Client: The target is a glycosyl hydrolase family protein from rosids, possibly a single domain: MPILWKRTMLALLILSITPRKSDGELEQWCVADEQTPDDELQMALDWACGKGGADCSKIQVNQPCYLPNTVRDHASYAFNSYFQKFKHKGGSCYFKGAAIITELDPSHSSCQYEFHP

My starting nanobody is: QVQLQESGGGLEQAGDSLRLSCAASGLTSSIVIAGWFRQAPGKEREFVAYINLDGGSTYYTNSVKGRFTISRDNAKNTVYLQMNSLKPEDTAVYYCARGTGVYNALTPEGYDYWGQGTQVTVSS

In silico complex, binder last:
Amino acid sequence: MPILWKRTMLALLILSITPRKSDGELEQWCVADEQTPDDELQMALDWACGKGGADCSKIQVNQPCYLPNTVRDHASYAFNSYFQKFKHKGGSCYFKGAAIITELDPSHSSCQYEFHP
Amino acid sequence: QVQLQESGGGLEQAGDSLRLSCAASGLTSSIVIAGWFRQAPGKEREFVAYINLDGGSTYYTNSVKGRFTISRDNAKNTVYLQMNSLKPEDTAVYYCARGTGVYNALTPEGYDYWGQGTQVTVSS
Repeated sequence: MPILWKRTMLALLILSITPRKSDGELEQWCVADEQTPDDELQMALDWACGKGGADCSKIQVNQPCYLPNTVRDHASYAFNSYFQKFKHKGGSCYFKGAAIITELDPSHSSCQYEFHP
Repeated sequence: QVQLQESGGGLEQAGDSLRLSCAASGLTSSIVIAGWFRQAPGKEREFVAYINLDGGSTYYTNSVKGRFTISRDNAKNTVYLQMNSLKPEDTAVYYCARGTGVYNALTPEGYDYWGQGTQVTVSS
């Protein structure tokens, strides 16, 4: 009884603490790391919107993601636009350490951050 | 039509200061960035600094950080470059520029309107 019940109790504990798996529905976004200086963010933003091939039209003047008008908020949007577009094609959320993955939807006010399953 | 005019260039000695001005006319509400570029003899035009005209955020190329300050007076449609601790390597024609985008601000391609340039010469 003692050895068998210990194994049974351990198996139940393992089952009860096993994280629930999301069936491919884990939502992740790529945003600017709060510790990245503005000059590094500007360089990464320019790459993402240029050679990186992100769609940056929504951070332009009078577009939904222009405000707040900071390089940090613009870079966060651009990093995520790149990440969502290319995450299944070899793209990543690296940006030379300027970006970080978040599971919290970073959308705000009129600015909807993209998510592509 | 947008017109930009630089002024304030001249001959200085190393360690001196100089303030450039860029007066603009014909601006539209779509123009949201202003920049300074420079071109030394035999070199390509290079980025120096930019300012976001709405939010006031600034960016500087590494070689001028701590020495140069970009600023604006939106009421006068004027942008300034305060250049302190000048070095012979700062010798160039300085150009001001205005643009409509918040990205590509570190390259000439991100700017739609340009001044004619002002010469800054720094002797040792």

Where does it sit?

Consultant: On a largely helical patch of the target, including D39, Q42, M43, L45, D46, C49, I59 and H74, bordered by loop residues C56, Q60, V61, Y66 and N69. Numbering runs sequentially along each chain. All structures here, and all verdicts on binding, are computed rather than measured.

Client: The first swap is N104L in CDR3, where the asparagine's backbone hydrogen-bonds to target D46. How would you rate it?

Consultant: It's predicted to help. Leucine keeps the backbone bond and also rests against D46, which probably outweighs binder V102 losing touch with target Y66. This becomes the parent sequence.

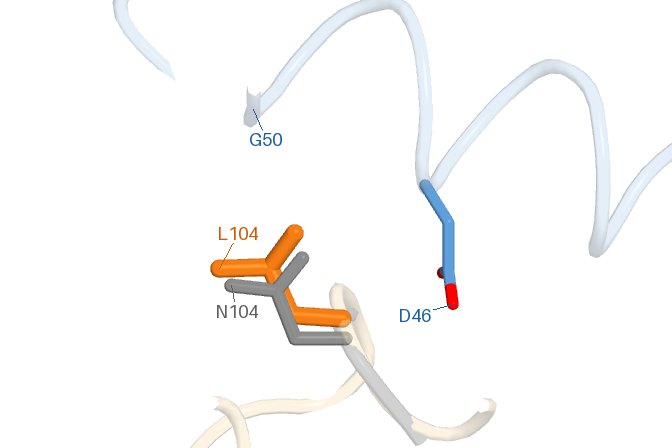
N104L near target D46 and G50, with the old side chain gray, the new one orange and target residues blue. Each close-up shows one of several predicted models, with close polar atoms joined by dashes; only those that persist from model to model count as bonds in the text.

Client: A105 also bonds to target D46 through its backbone. If the parent sequence acquires A105S, which way does binding move?

Consultant: Downward, by prediction. Serine keeps that bond and adds one to target Q42, but binder Y59 loses its Q42 contact. The new bond may not repay that loss. We keep alanine.

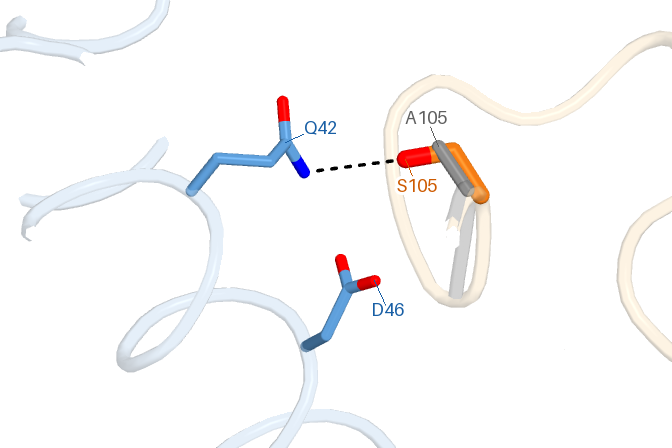
A105S with target Q42 and D46.

Client: Next is G101A+A105S+L106R. G101 grazes target Q60, A105 bonds to D46, and L106 lies against Q42 and M43 with a backbone bond to D46. Stronger or weaker?

Consultant: Weaker in the model, so the parent stays. A101 still grazes Q60 and S105 adds a bond to D46, but R106 keeps only M43. Binder Y50 loses its bond to Q42, and L104 its packing against D46. Those losses may explain it, though no single swap can be blamed.

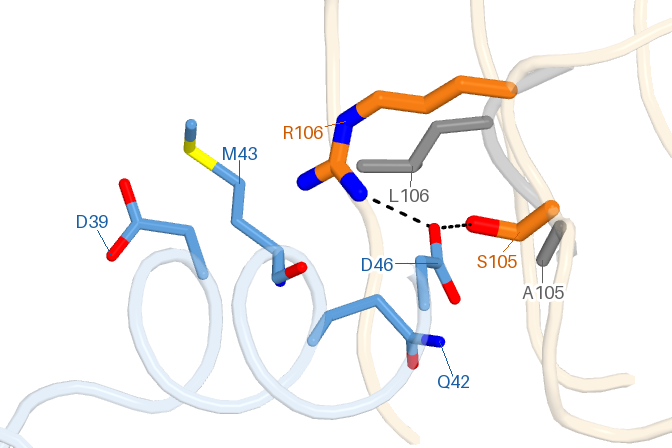
L106R and A105S with target D39, Q42, M43 and D46.

Client: Consider G55Q+Y103F+L104K. G55, in CDR2, skims target N69. Y103 nestles among L45, C49, C56, I59 and Q60, hydrogen-bonding to Q60, and L104 meets D46. Improvement or regression?

Consultant: A large predicted regression, and we drop it. Q55 only brushes the target. Phenylalanine keeps the ring contacts without the Q60 bond, while lysine retains just the backbone bond to D46 and forms no salt bridge. Any of the three could contribute.

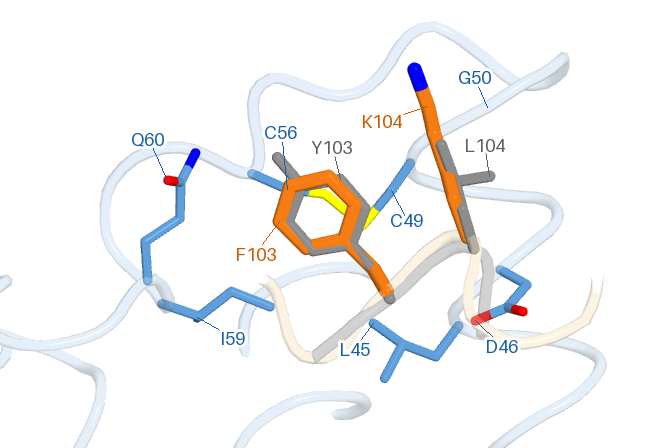
Y103F and L104K with target L45, D46, C49, G50, C56, I59 and Q60.

Client: Is binding impaired by Y59L+Y103L+L106H? Binder Y59 touches target Q42, Y103 fills its pocket, and L106 meets Q42, M43 and D46.

Consultant: Yes, severely, the prediction says. No reliable complex emerges, so there are no new contacts to read. Losing two aromatic rings and a leucine together may remove too much packing. The parent stands.

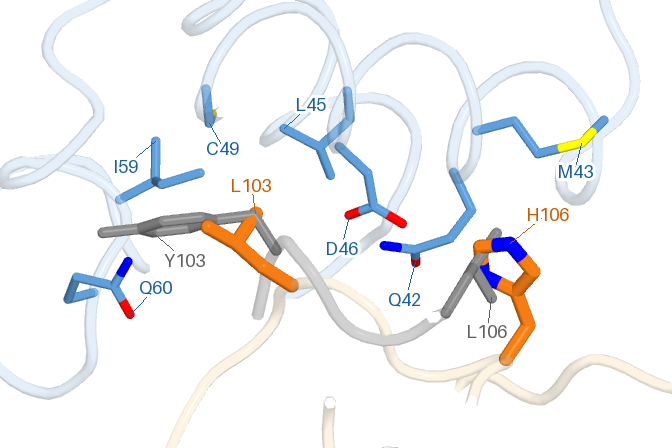
Y103L and L106H with target Q42, M43, L45, D46, C49, I59 and Q60.

Client: I33, in CDR1, has no consistent contact with the target. Does I33R help, hurt or do nothing?

Consultant: It's expected to help, and joins the parent sequence. Arginine has no consistent contact either, but binder V102 regains target Y66 and makes a backbone bond to Q60, while Y103 loses its Q60 bond. I infer an indirect effect on how CDR3 sits.

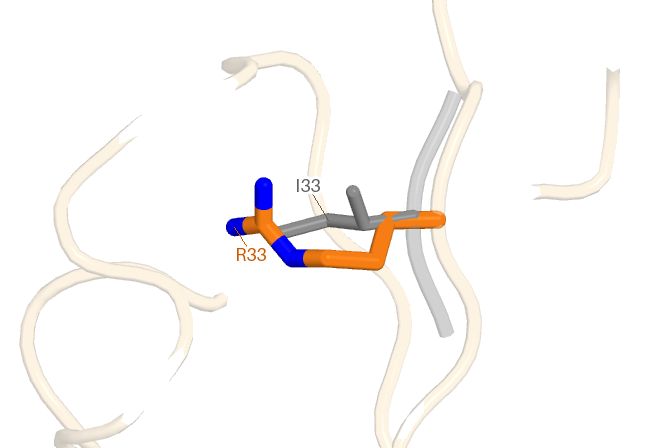
I33R, with no target residue close enough to draw.

Client: V102 now touches target I59, Y66 and H74, besides that Q60 bond. Where would V102G take binding?

Consultant: Most likely down. Glycine gives up all of those for a backbone bond to H74, although binder L106 gains packing against D46. The hydrophobic spot seems to need filling, so valine stays.

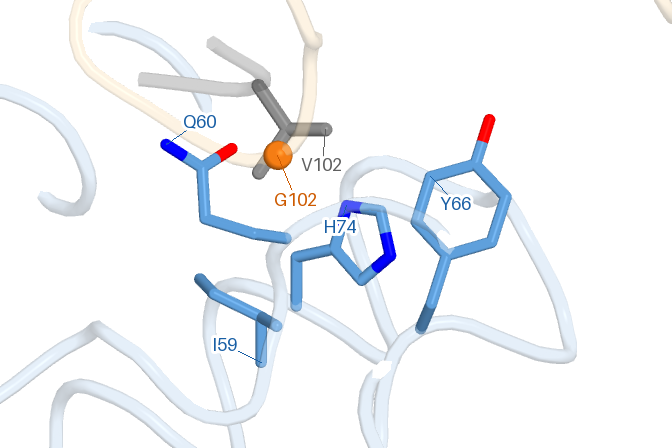
V102G with target I59, Q60, Y66 and H74.

Client: Suppose we make A105S on this parent, where alanine still has its backbone bond to target D46. Stronger or weaker?

Consultant: Predicted weaker, so it isn't kept. Serine makes only that same bond. A hydroxyl without a target partner may be costly to bury, but the contacts don't settle it.

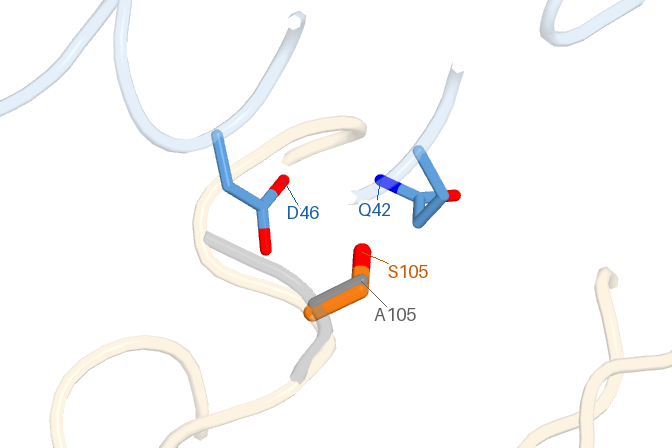
A105S beside target Q42 and D46.

Client: Now Y50W+Y59R+L106H. Binder Y50 touches and bonds to target Q42. Y59 lies against D39 and Q42, bonding to D39's backbone, and L106 meets Q42, M43 and D46. Is that a step forward or back?

Consultant: Far back, as modelled, with no trustworthy binding arrangement. All three old residues surround Q42, so changing them together plausibly disrupts that fit. We discard it.

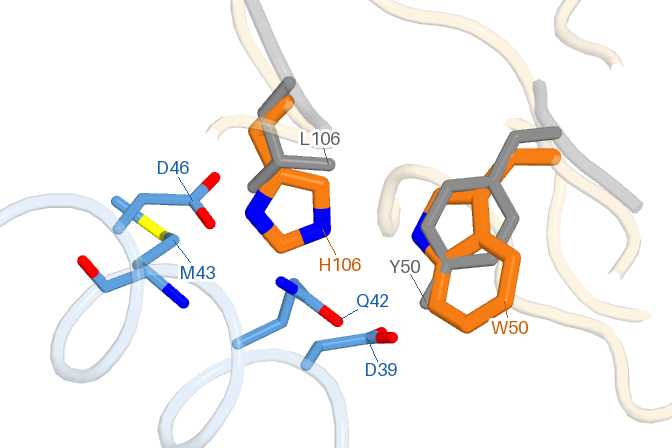
L106H and Y50W with target D39, Q42, M43 and D46.

Client: Does Y103Q impair binding? The tyrosine contacts target L45, C49, C56, I59 and Q60.

Consultant: Yes, heavily, by prediction. Glutamine bonds to Q60 but otherwise touches only C49, and binder Y59 shifts from target D39 and Q42 to D38 and V71. A polar link apparently cannot replace a broad ring in this mostly nonpolar pocket. Tyrosine stays.

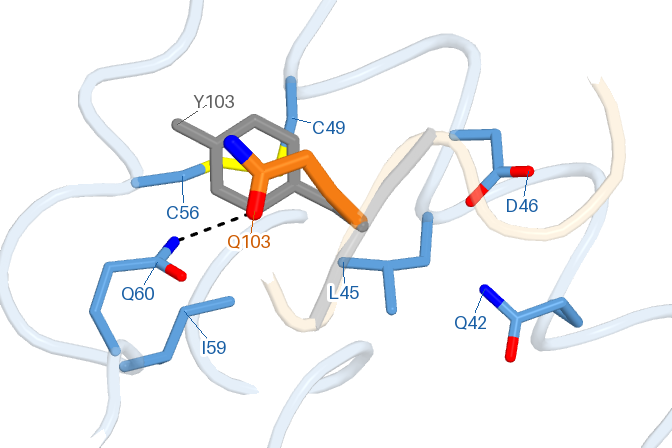
Y103Q with target Q42, L45, D46, C49, C56, I59 and Q60.

Client: How do you rate L106R alone? Leucine still covers target Q42 and M43, with its backbone bond to D46.

Consultant: It's computed to hurt badly, and no dependable complex forms. Acidic D39 and D46 might look inviting for arginine, but with these neighbours it seems unable to replace leucine's packing. The parent is unchanged.

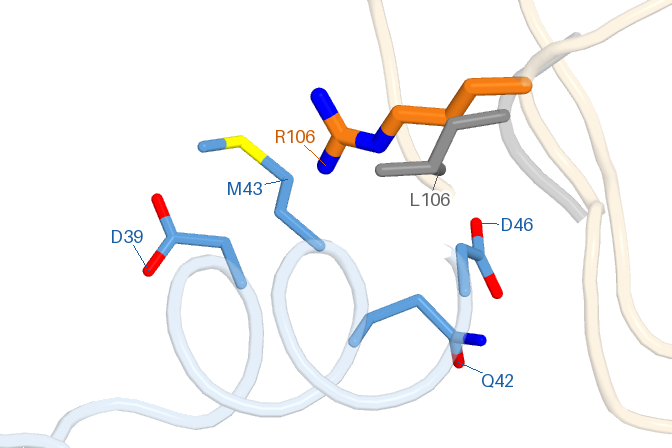
L106R with target D39, Q42, M43 and D46.

Client: And with V102L, which way does binding go? Valine sits against target I59, Y66 and H74, its backbone bonded to Q60.

Consultant: Sharply down in the prediction. Leucine keeps the bond, Y66 and H74, but trades I59 for packing against Q60. The longer side chain probably fits less well, so we pass.

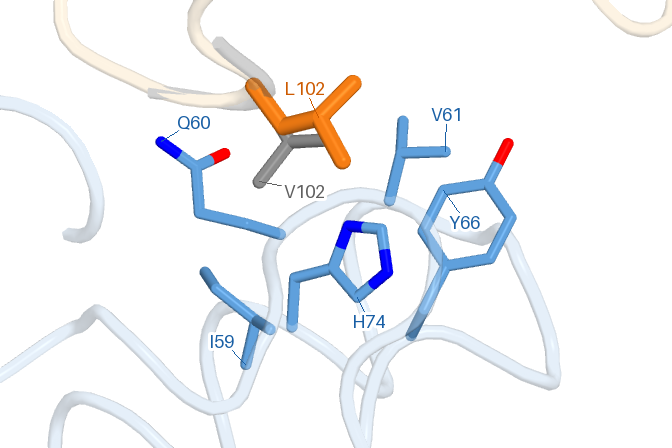
V102L with target I59, Q60, V61, Y66 and H74.

Client: Take G101A+A105S+L106R on the current parent. G101 grazes target Q60, A105 bonds to D46, and L106 meets Q42, M43 and D46. A stronger or weaker binder?

Consultant: Predicted stronger, and it becomes the parent sequence. A101 still grazes Q60. S105 rests against Q42 and bonds to D46 through both backbone and side chain, R106 touches M43, and V102 gains a backbone bond to Q42. Binder Y50 lets go of Q42, and V32 of V61.

Only I33R separates this from the trio's earlier setting, so R33 may permit a different seating of CDR3. A105S and L106R each did worse alone, but that doesn't isolate G101A as the cause.

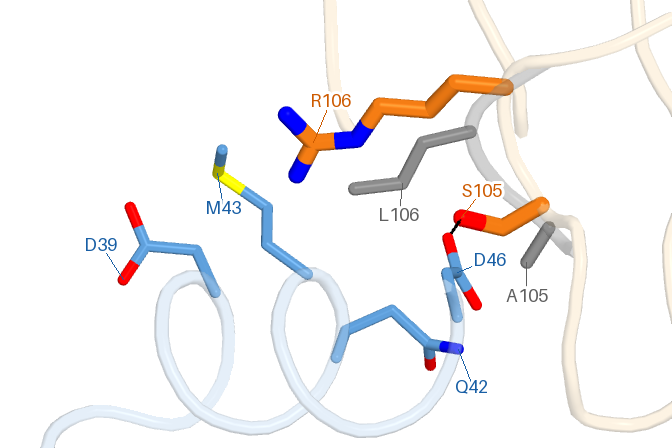
L106R and A105S beside target D39, Q42, M43 and D46.

Client: R106 leans on target M43. Is R106N an improvement or a regression?

Consultant: A predicted regression. Asparagine loses M43 and only skims D46, probably because it lacks the nonpolar reach of leucine or arginine's long stem. Arginine stays.

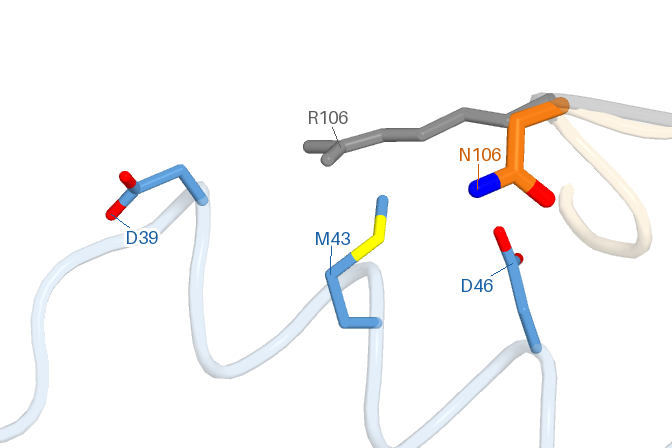
R106N with target D39, M43 and D46.

Client: S30, in CDR1, just brushes target V61. Is binding impaired by S30P?

Consultant: No, it's expected to be preserved. Proline sits more firmly against V61, but that peripheral contact seems to add little. We keep serine.

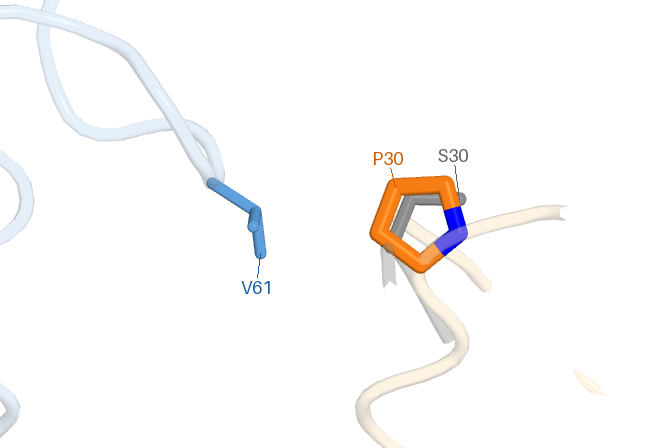
S30P with target V61.

Client: V102 now has backbone bonds to target Q42 and Q60, and touches I59, Y66 and H74. What's your rating of V102L here?

Consultant: It hurts, according to the model. Leucine keeps Q42 and H74 but leaves I59, Y66 and Q60 for N69, T70 and V71, and binder D54 loses its N69 bond. Gains elsewhere, including a bond from R33 to Q42, don't compensate. Again leucine seems too long, and valine stays.

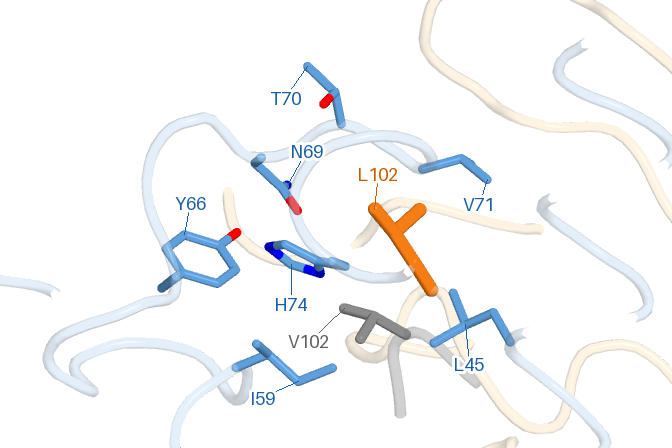
V102L with target L45, I59, Y66, N69, T70, V71 and H74.

Client: R33 only grazes target Q42. If the parent acquires R33A, where does binding head?

Consultant: Steeply downward, by prediction, with no credible complex, so we keep arginine. Such a faint contact doesn't explain the drop, though it fits the idea that R33 supports CDR3.

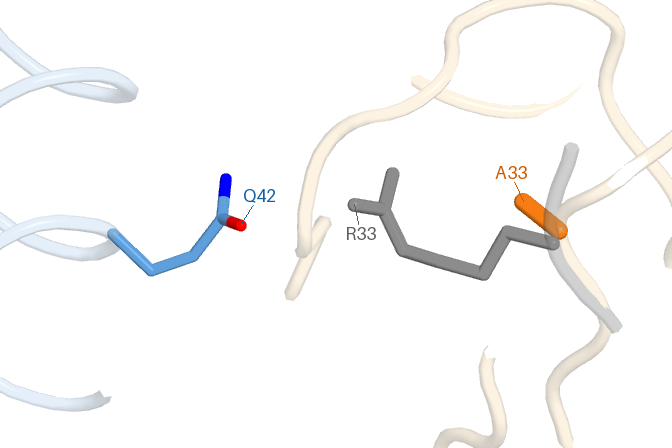
R33A with target Q42, the variant laid onto the parent's pose.

Client: Which design comes out best?

Consultant: The one carrying I33R+G101A+N104L+A105S+L106R, with a confidently modelled interface and predicted binding far better than the start: QVQLQESGGGLEQAGDSLRLSCAASGLTSSIVRAGWFRQAPGKEREFVAYINLDGGSTYYTNSVKGRFTISRDNAKNTVYLQMNSLKPEDTAVYYCARGTAVYLSRTPEGYDYWGQGTQVTVSS

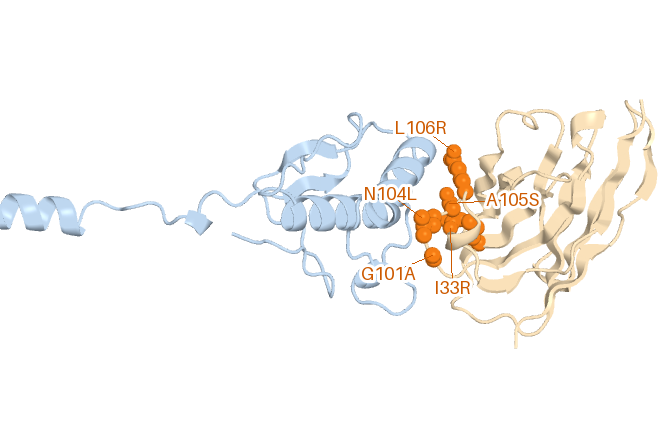
The whole final complex, target pale blue and binder pale orange, with side chains that differ from the start as orange spheres.

Client: So what does this target want?

Consultant: The predictions favor an interface carried by CDR3. They prefer compact valine at 102 against target I59, Y66 and H74, and a tyrosine ring at 103 against L45, C49, C56 and Q60. Target D46 takes backbone bonds from 104 and 105, with leucine preferred at 104. Position 106 wants enough nonpolar length to reach M43. Binder D54 and Y59 add contacts to N69 and D39, and arginine at 33 seems to help indirectly.

They disfavor shrinking or lengthening 102, glutamine at 103, asparagine at 106 and alanine at 33. Serine at 105 and arginine at 106 are favored only as a package with A101 and R33, so avoid introducing either alone.